Scientist: The target is a HIT domain-containing protein from Cohaesibacter, possibly just one domain of it: MSQFTLDPQLGADSLPLLELDLCTLRVMNDATYPWILMVPKQAGLAELIDLSIEDQHRLTDEIRAVSTALQAVTKCDKLNVAALGNMVRQLHIHVIARFEGDAAWPGPVWGKVPAVAYDEMDGNALIADMKRAIMAEL

The starting binder is a nanobody, numbered sequentially rather than by an antibody scheme: QVQLQESGGGLVQAGGSLRLSCAVSGIIVSDNVLYWYRQAPGKQRELVAIILISGVRFYADSAKGRFTISRDNTKNTVYLQMDNLKPEDTAVYYCNAKVEGVHYWGQGTQVTVSS

A model of the two together, with the target as the first chain:
């Protein structure tokens, strides 16, 4: 039985957040945008359609919980939900809080500005807020 | 009625500091997300800083390390401390609150940084 292992690049780019039934959740280490990474904990996944139909529904439920929590914590103007796998093949879902006038607005966040690592206090505070908010949605 | 009024702008030499204040009425600052935006002539308005209800803060990359957003809940006031100012920081600075999906704006305060 293959074991799930988080892609090293995804691990290097993010901070641990919370473990859900299907996904491991992480905060992208870029303080420019409040940004959650969701990675389904099954080996060998590259595409959403590699999940069973039942787990595709579970993924959608977990995306809803994370999205609702992120909106409540940030009061963002928009959420962006995306899956882009050209650089990192392992299936992962981005949930990003967007604000009018943010560094990439109105475009996607990729390639717009260099990532800015969280300082420890702000990162820990965001993680704590998101844990509470996501748990309230489960 | 939500009202925001900025103050503290002015003329300052490059490398200097200013502290902007935003007096807020009609809402409680600790219960709302507060923002600082800025707009230079002929440019689009850009986000500078955010303070979340919990106190977590976010900054534009141009402001990171130089600007600090904060609030004083007893005075119902939001601040932007701006250090190591540069000529490109010259703009009208706006305080903003988002309440029930609607952004409320102050009148703005001019910051001018001379070289």
């Amino acid at each position: 039985m293959s074991q799930f292992t988080l892609d090293p690049q995804l691990g290097a780019d993010s901070l641990p957040l919370l473990e859900l039934d299907l996904c491991t959740l992480r905060v992208m280490n870029d303080a420019t945008y409040p940004w959650i990474l969701m990675v389904p904990k099954q080996a060998g996944l590259a595409e959403l359609i590699d999940l069973s139909i039942e787990d595709q529904h579970r993924l959608t439920d977990e995306i809803r919980a994370v999205s609702t929590a992120l909106q409540a914590v940030t009061k963002c103007d928009k959420l962006n939900v995306a899956a882009l796998g050209n650089m990192v093949r392992q299936l992962h879902i981005h949930v990003i809080a967007r604000f009018e006038g943010d560094a990439a607005w109105p475009g996607p966040v990729w390639g717009k500005v260099p990532a800015v690592a969280y300082d420890e206090m702000d990162g820990n505070a965001l993680i704590a807020d998101m844990k509470r908010a996501i748990m309230a949605e489960l | 009625q939500v009202q925001l009024q900025e103050s503290g702008g002015g003329l300052v030499q490059a490398g200097g500091s200013l502290r902007l204040s935003c007096a807020v009425s009609g809402i409680i600052v600790s219960d709302n997300v507060l923002y600082w935006y800025r707009q230079a002539p002929g440019k689009q308005r850009e986000l500078v800083a955010i303070i979340l209800i919990s106190g977590v803060r976010f900054y534009a990359d141009s402001a990171k390390g130089r600007f600090t957003i904060s609030r004083d809940n007893t005075k119902n006031t939001v601040y932007l401390q701006m250090d190591n100012l540069k000529p490109e920081d010259t703009a009208v600075y706006y305080c903003n609150a988002k309440v029930e999906g609607v952004h409320y704006w102050g009148q703005g305060t001019q910051v001018t940084v001379s070289s």

Where does it sit?

Colleague: Its CDR2 lies against target P34, Y118 and the helical residues D122, A125, L126 and D129. CDR3 reaches target K75 to D77, while CDR1, CDR2 and the framework gather around the loop carrying target F99. These structures are predicted, and every effect on binding is a judgment from a computed interface, not a measurement.

Scientist: What does L52→T do in the binder's CDR2?

Colleague: Its predicted effect is negative. L52 rests against target T74, and with threonine the complex cannot be placed reliably. A shorter, more polar side chain probably covers that spot less well.

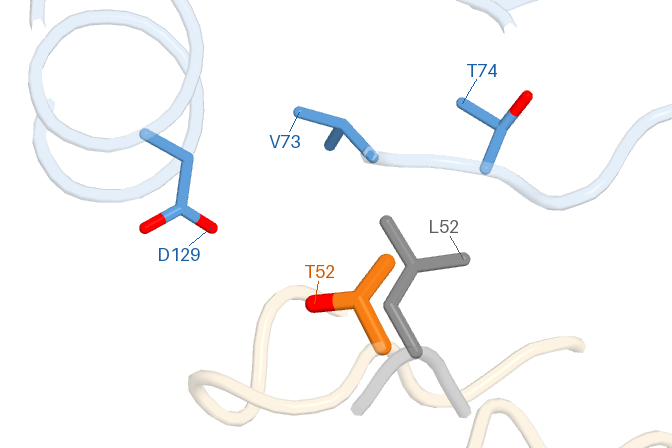
L52→T near target V73, T74 and D129, with the old side chain gray, the new one orange and target residues blue. Only one of the repeated predictions is pictured each time, with dashes for its possible hydrogen bonds; the text goes by what most predictions agree on, which may be fewer bonds.

Scientist: And L52→I/I53→E, both in CDR2?

Colleague: The predicted effect is large and positive, so this becomes the parent. I53 only grazes target K75, whereas E53 forms a salt bridge with it. I52 trades leucine's contact with T74 for light touches on target V73, T74 and D129, and binder R57 settles against target D122. The new charge pair is a plausible explanation, but neither edit is tested alone.

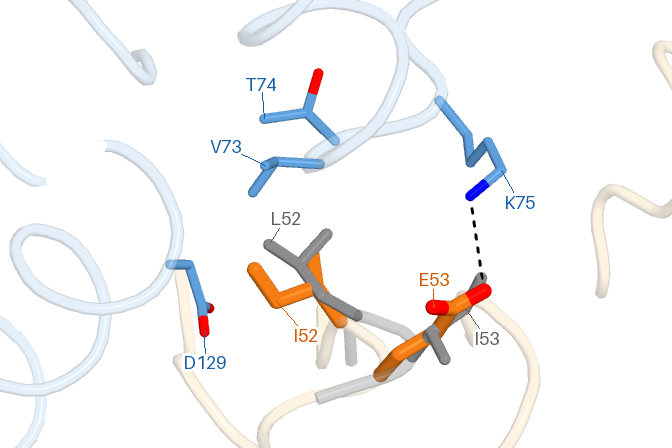
L52→I/I53→E beside target V73, T74, K75 and D129.

Scientist: How about F58→Y/K98→Y, in CDR2 and CDR3?

Colleague: That has a strongly negative predicted effect. In the parent, F58 nestles among target A31, P34, Y118 and L126, while K98 hydrogen-bonds to the backbone of target K75 and C76 and pairs with D77. The variant has no dependable placement. Either a hydroxyl in a largely nonpolar pocket or the lost charge could be responsible.

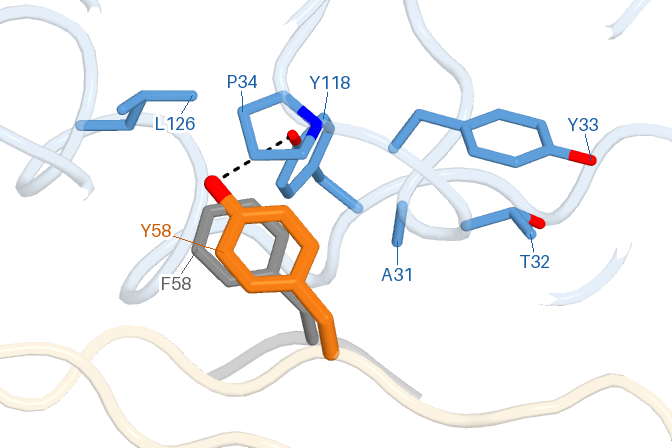
F58→Y among target A31, T32, Y33, P34, Y118 and L126.

Scientist: What happens with I50→P/F58→S in CDR2?

Colleague: The predicted effect is very negative, and the binder's position becomes uncertain. I50 ordinarily leans on target F99. Proline removes a backbone hydrogen-bond donor and may distort the strand, while serine would leave the F58 pocket mostly empty. Their shares cannot be separated.

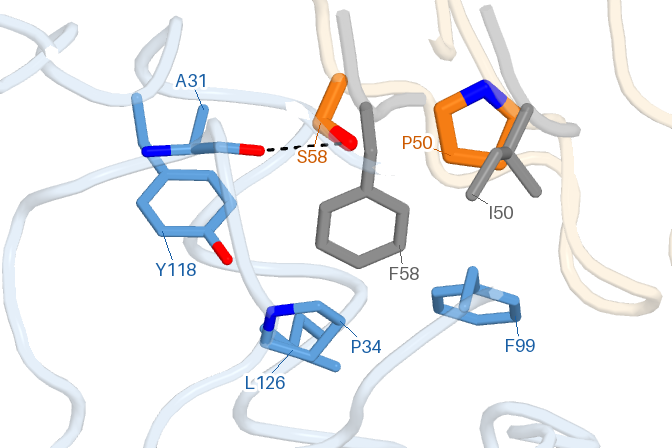
I50→P/F58→S with target A31, P34, F99, Y118 and L126.

Scientist: What about S54→D, also in CDR2?

Colleague: A large negative effect is predicted. S54 hydrogen-bonds to target D129, and aspartate would put one negative charge beside another. Repulsion is a reasonable inference, though no trustworthy arrangement emerges to show it.

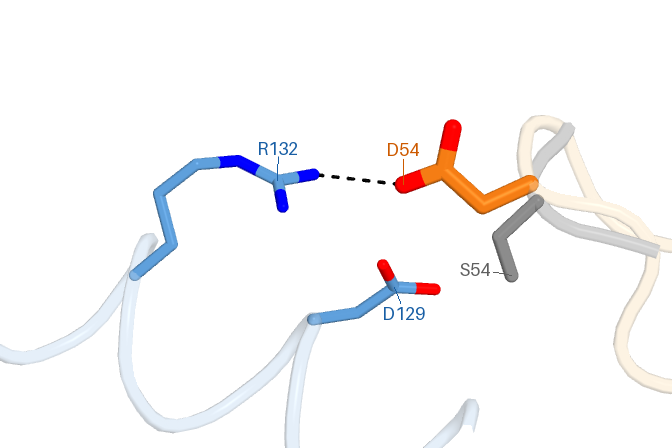
S54→D near target D129 and R132.

Scientist: And N32→H/I50→M, in CDR1 and CDR2?

Colleague: Here the predicted effect is positive, and both edits join the parent. Neither residue at binder position 32 touches the target consistently, and M50 meets target F99 as I50 does. Elsewhere, binder R57 gains a backbone hydrogen bond to target D122, and binder L47 loses its side-on contact with target G101. Flexible methionine may fit better, but these contacts don't establish the cause.

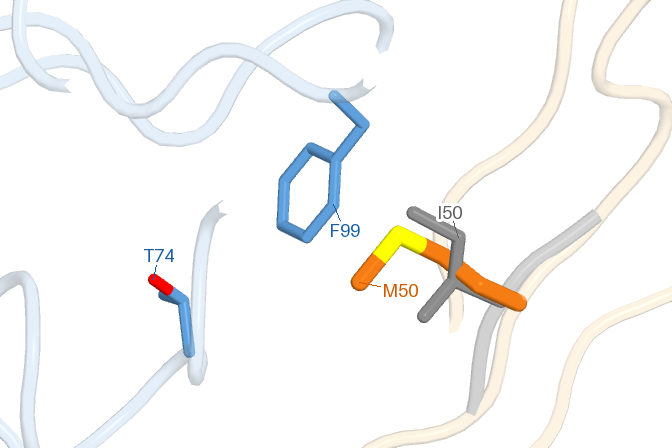
I50→M beside target T74 and F99.

Scientist: How does M50→F/S54→Y fare?

Colleague: Its predicted effect is sharply negative. F50 keeps target F99 and adds D102. Y54 retains the hydrogen bond to target D129 and also lies against V73, A125 and L126. Yet the binder sits differently, perhaps shifted by the two rings, so extra contacts need not mean a better fit.

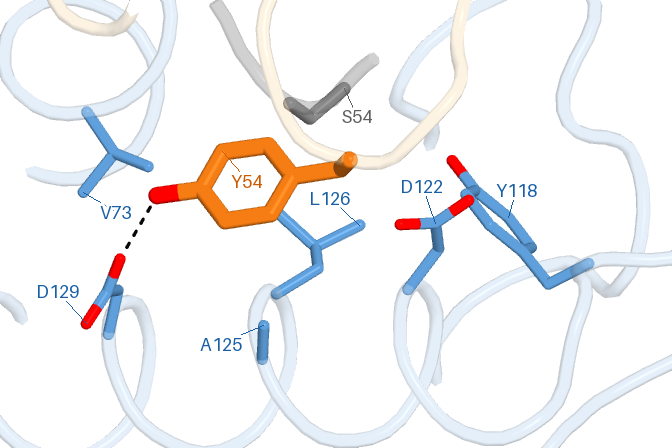
S54→Y with target V73, Y118, D122, A125, L126 and D129, the parent overlaid on the variant's pose.

Scientist: What does R57→K do in CDR2?

Colleague: The prediction is a negative effect. R57 forms salt bridges with target D119 and D122, and also has close contact and a backbone hydrogen bond with D122. Lysine keeps only the D122 salt bridge. Arginine's broad, flat tip seems to offer more than charge alone.

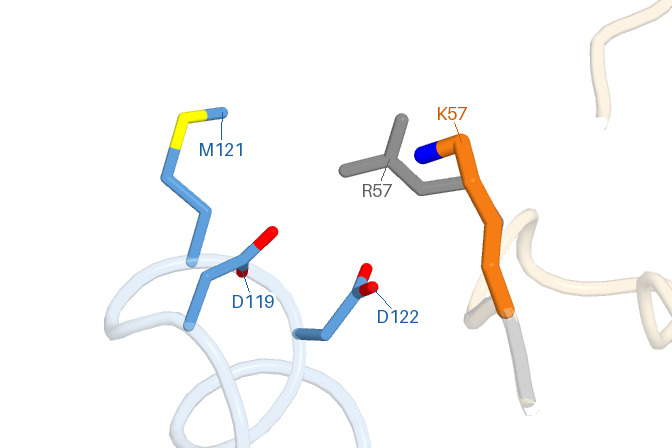
R57→K near target D119, M121 and D122.

Scientist: And G55→Y in the same loop?

Colleague: Strongly negative, as predicted effects go. G55 just brushes target D122, and with tyrosine the docking is unresolved. Glycine permits turns that other residues resist, so the ring may strain the loop or crowd the target helix.

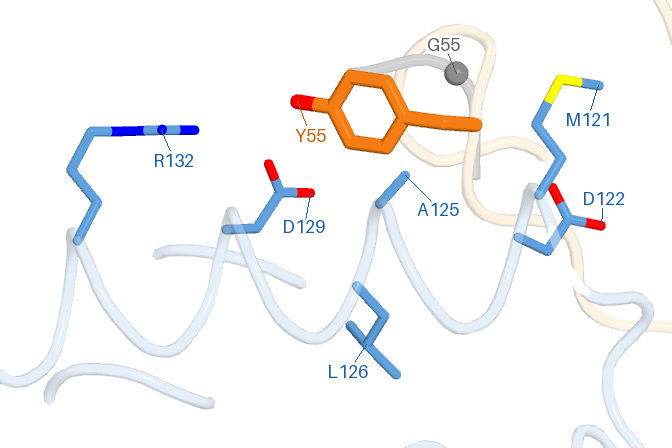
G55→Y overlaid on the parent's pose, with target M121, D122, A125, L126, D129 and R132.

Scientist: What about V56→L/G101→Y, in the binder's CDR2 and CDR3?

Colleague: Together they have a large negative predicted effect. V56 fits against target D122, A125 and L126, while binder G101 has no lasting contact. The variant yields no reliable complex. Leucine might crowd the helix, or tyrosine might reshape CDR3.

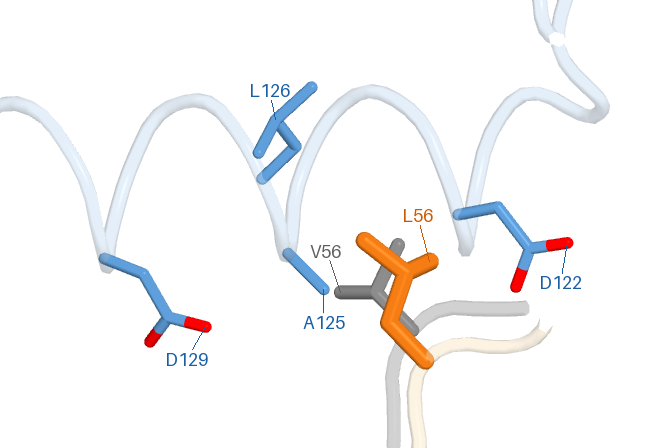
V56→L beside target D122, A125, L126 and D129.

Scientist: How does S54→R do?

Colleague: The predicted effect is heavily negative. Arginine could in principle replace serine's hydrogen bond to target D129 with a salt bridge, but no credible placement results. Taken with the aspartate and tyrosine variants, this suggests the spot suits a small, neutral side chain.

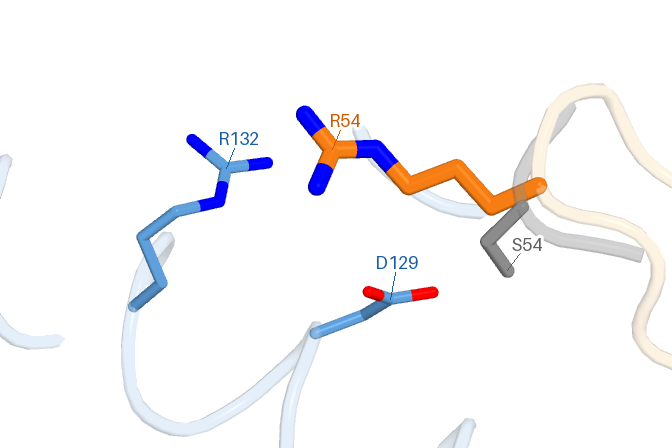
S54→R near target D129 and R132.

Scientist: And F58→W/H103→L, in CDR2 and CDR3?

Colleague: That pair is predicted to have a large negative effect, leaving the binding geometry in doubt. Tryptophan enlarges the ring facing target A31, P34, Y118 and L126, and leucine cannot supply H103's hydrogen bond to target D77. Either could matter.

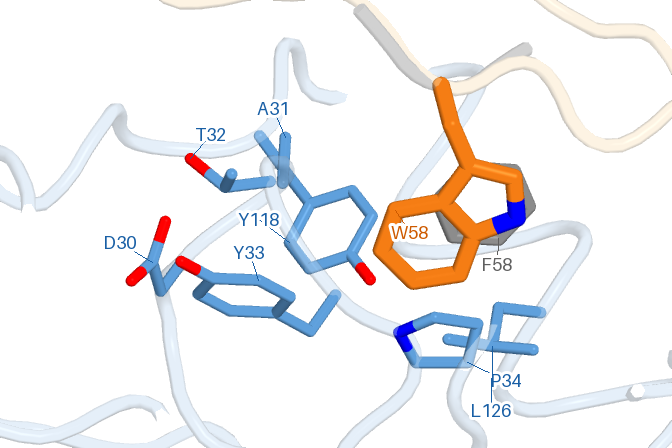
F58→W among target D30, A31, T32, Y33, P34, Y118 and L126.

Scientist: What happens with Y35→L in CDR1?

Colleague: The predicted effect is strongly positive, making this the parent. Leucine keeps tyrosine's contact with target F99, and three other binder residues gain close contacts: M50 with target P34, F58 with target Y33, and H103 with target D77. The smaller hydrophobic side chain probably lets the surfaces settle together.

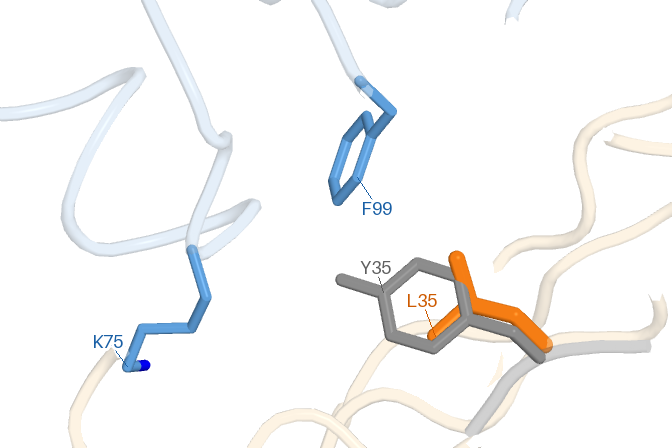
Y35→L beside target K75 and F99.

Scientist: How about V33→I/I52→V, in the binder's CDR1 and CDR2?

Colleague: A strongly negative effect is predicted. I33 adds target T74 to valine's contact with K75, while V52 still skims target V73 and T74 but no longer D129. Binder V56 loses target D122, and F58 loses target Y33. Moving one carbon's worth of bulk may unsettle CDR2, though neither edit is isolated.

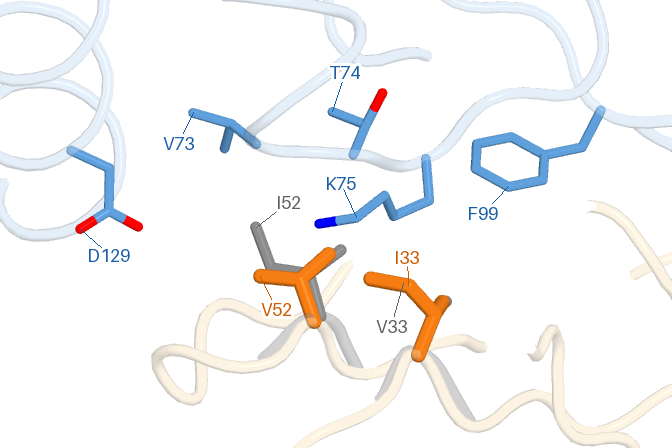
V33→I/I52→V with target V73, T74, K75, F99 and D129.

Scientist: And L35→M?

Colleague: The predicted effect is about neutral, and the parent keeps leucine. Methionine also touches target F99, although binder M50 loses target P34. Either medium-sized hydrophobic side chain appears to suit this position.

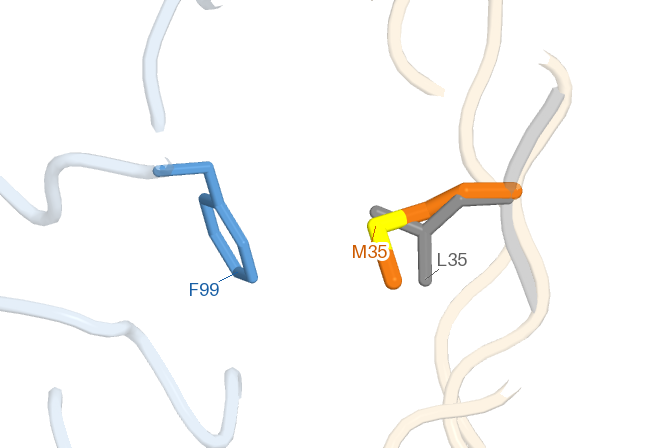
L35→M beside target F99.

Scientist: What does V56→I do?

Colleague: It has a negative predicted effect. Isoleucine meets the same target residues, D122, A125 and L126, and binder I52 presses closer to target V73. However, R57 loses its backbone hydrogen bond to D122. The extra carbon may hold the loop slightly off the helix.

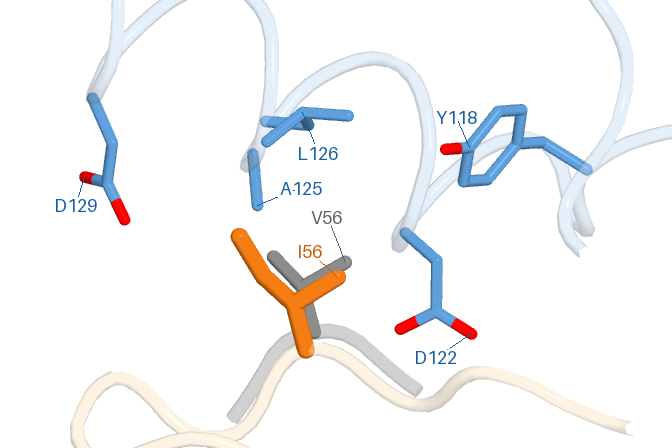
V56→I near target Y118, D122, A125, L126 and D129.

Scientist: What about F58→W by itself?

Colleague: The predicted effect is large and negative. Tryptophan retains the contacts with target A31, Y33, P34, Y118 and L126, and adds a hydrogen bond to Y118. But binder R57 loses its backbone hydrogen bond to target D122, which hints that the larger ring displaces its neighbor.

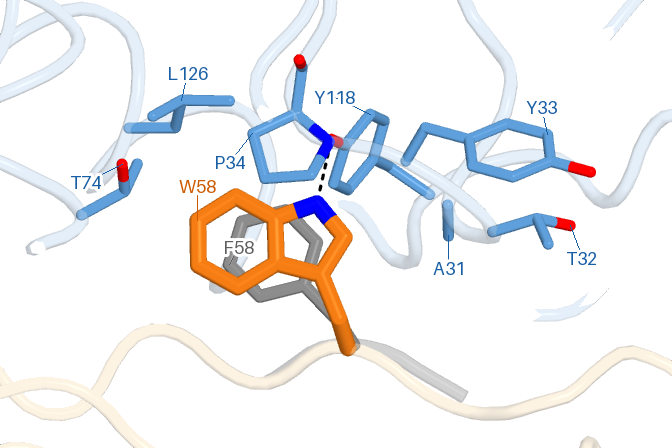
F58→W among target A31, T32, Y33, P34, T74, Y118 and L126.

Scientist: And L35→V/F58→H?

Colleague: Their predicted effect is very negative. V35 no longer reliably reaches target F99. H58 hydrogen-bonds to target Y118 and the A31 backbone, but gives up target Y33 and L126. Binder L47 also loses target D102, M50 loses P34, and binder Y59 loses its backbone bond with A31. The new polar bonds apparently cannot offset the lost packing, whichever edit matters more.

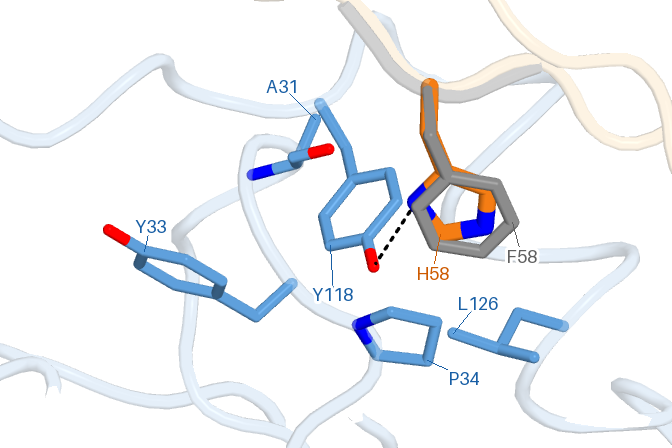
F58→H among target A31, Y33, P34, Y118 and L126.

Scientist: Which design comes out best overall?

Colleague: The one carrying N32→H/Y35→L/I50→M/L52→I/I53→E. Its predicted effect relative to the start is large and positive, and its interface is modelled with confidence: QVQLQESGGGLVQAGGSLRLSCAVSGIIVSDHVLLWYRQAPGKQRELVAMIIESGVRFYADSAKGRFTISRDNTKNTVYLQMDNLKPEDTAVYYCNAKVEGVHYWGQGTQVTVSS

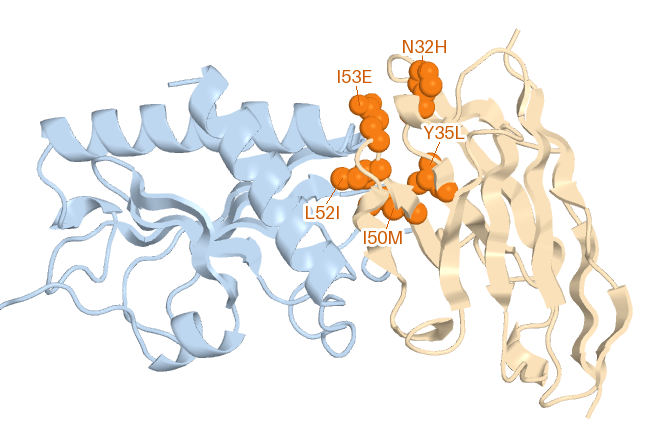
The final complex, with the target pale blue, the binder pale orange and side chains that differ from the start as orange spheres.

Scientist: So what does this target want from a binder?

Colleague: The predictions favor a closely fitted hydrophobic center. That means phenylalanine at binder 58, against target A31, Y33, P34, Y118 and L126, and leucine or methionine at binder 35, beside target F99. M50 also meets F99, though it arrives with a second edit.

Along the target helix, they favor small, neutral S54 for D129, glycine at binder 55, compact V56 for A125 and L126, and arginine at binder 57 for D122. Near target K75, they favor the binder's I52 and E53 as a pair. Binder K98 and H103 supply polar partners for target D77, and framework Y37 and L47 bond to the backbone of target E100 and G101, though their individual importance is untested.

They disfavor threonine at binder 52, charge or bulk at 54, larger residues at 55 and 56, lysine at 57 and tryptophan at 58. An added contact appears to count for little if it disturbs the fit of its neighbors.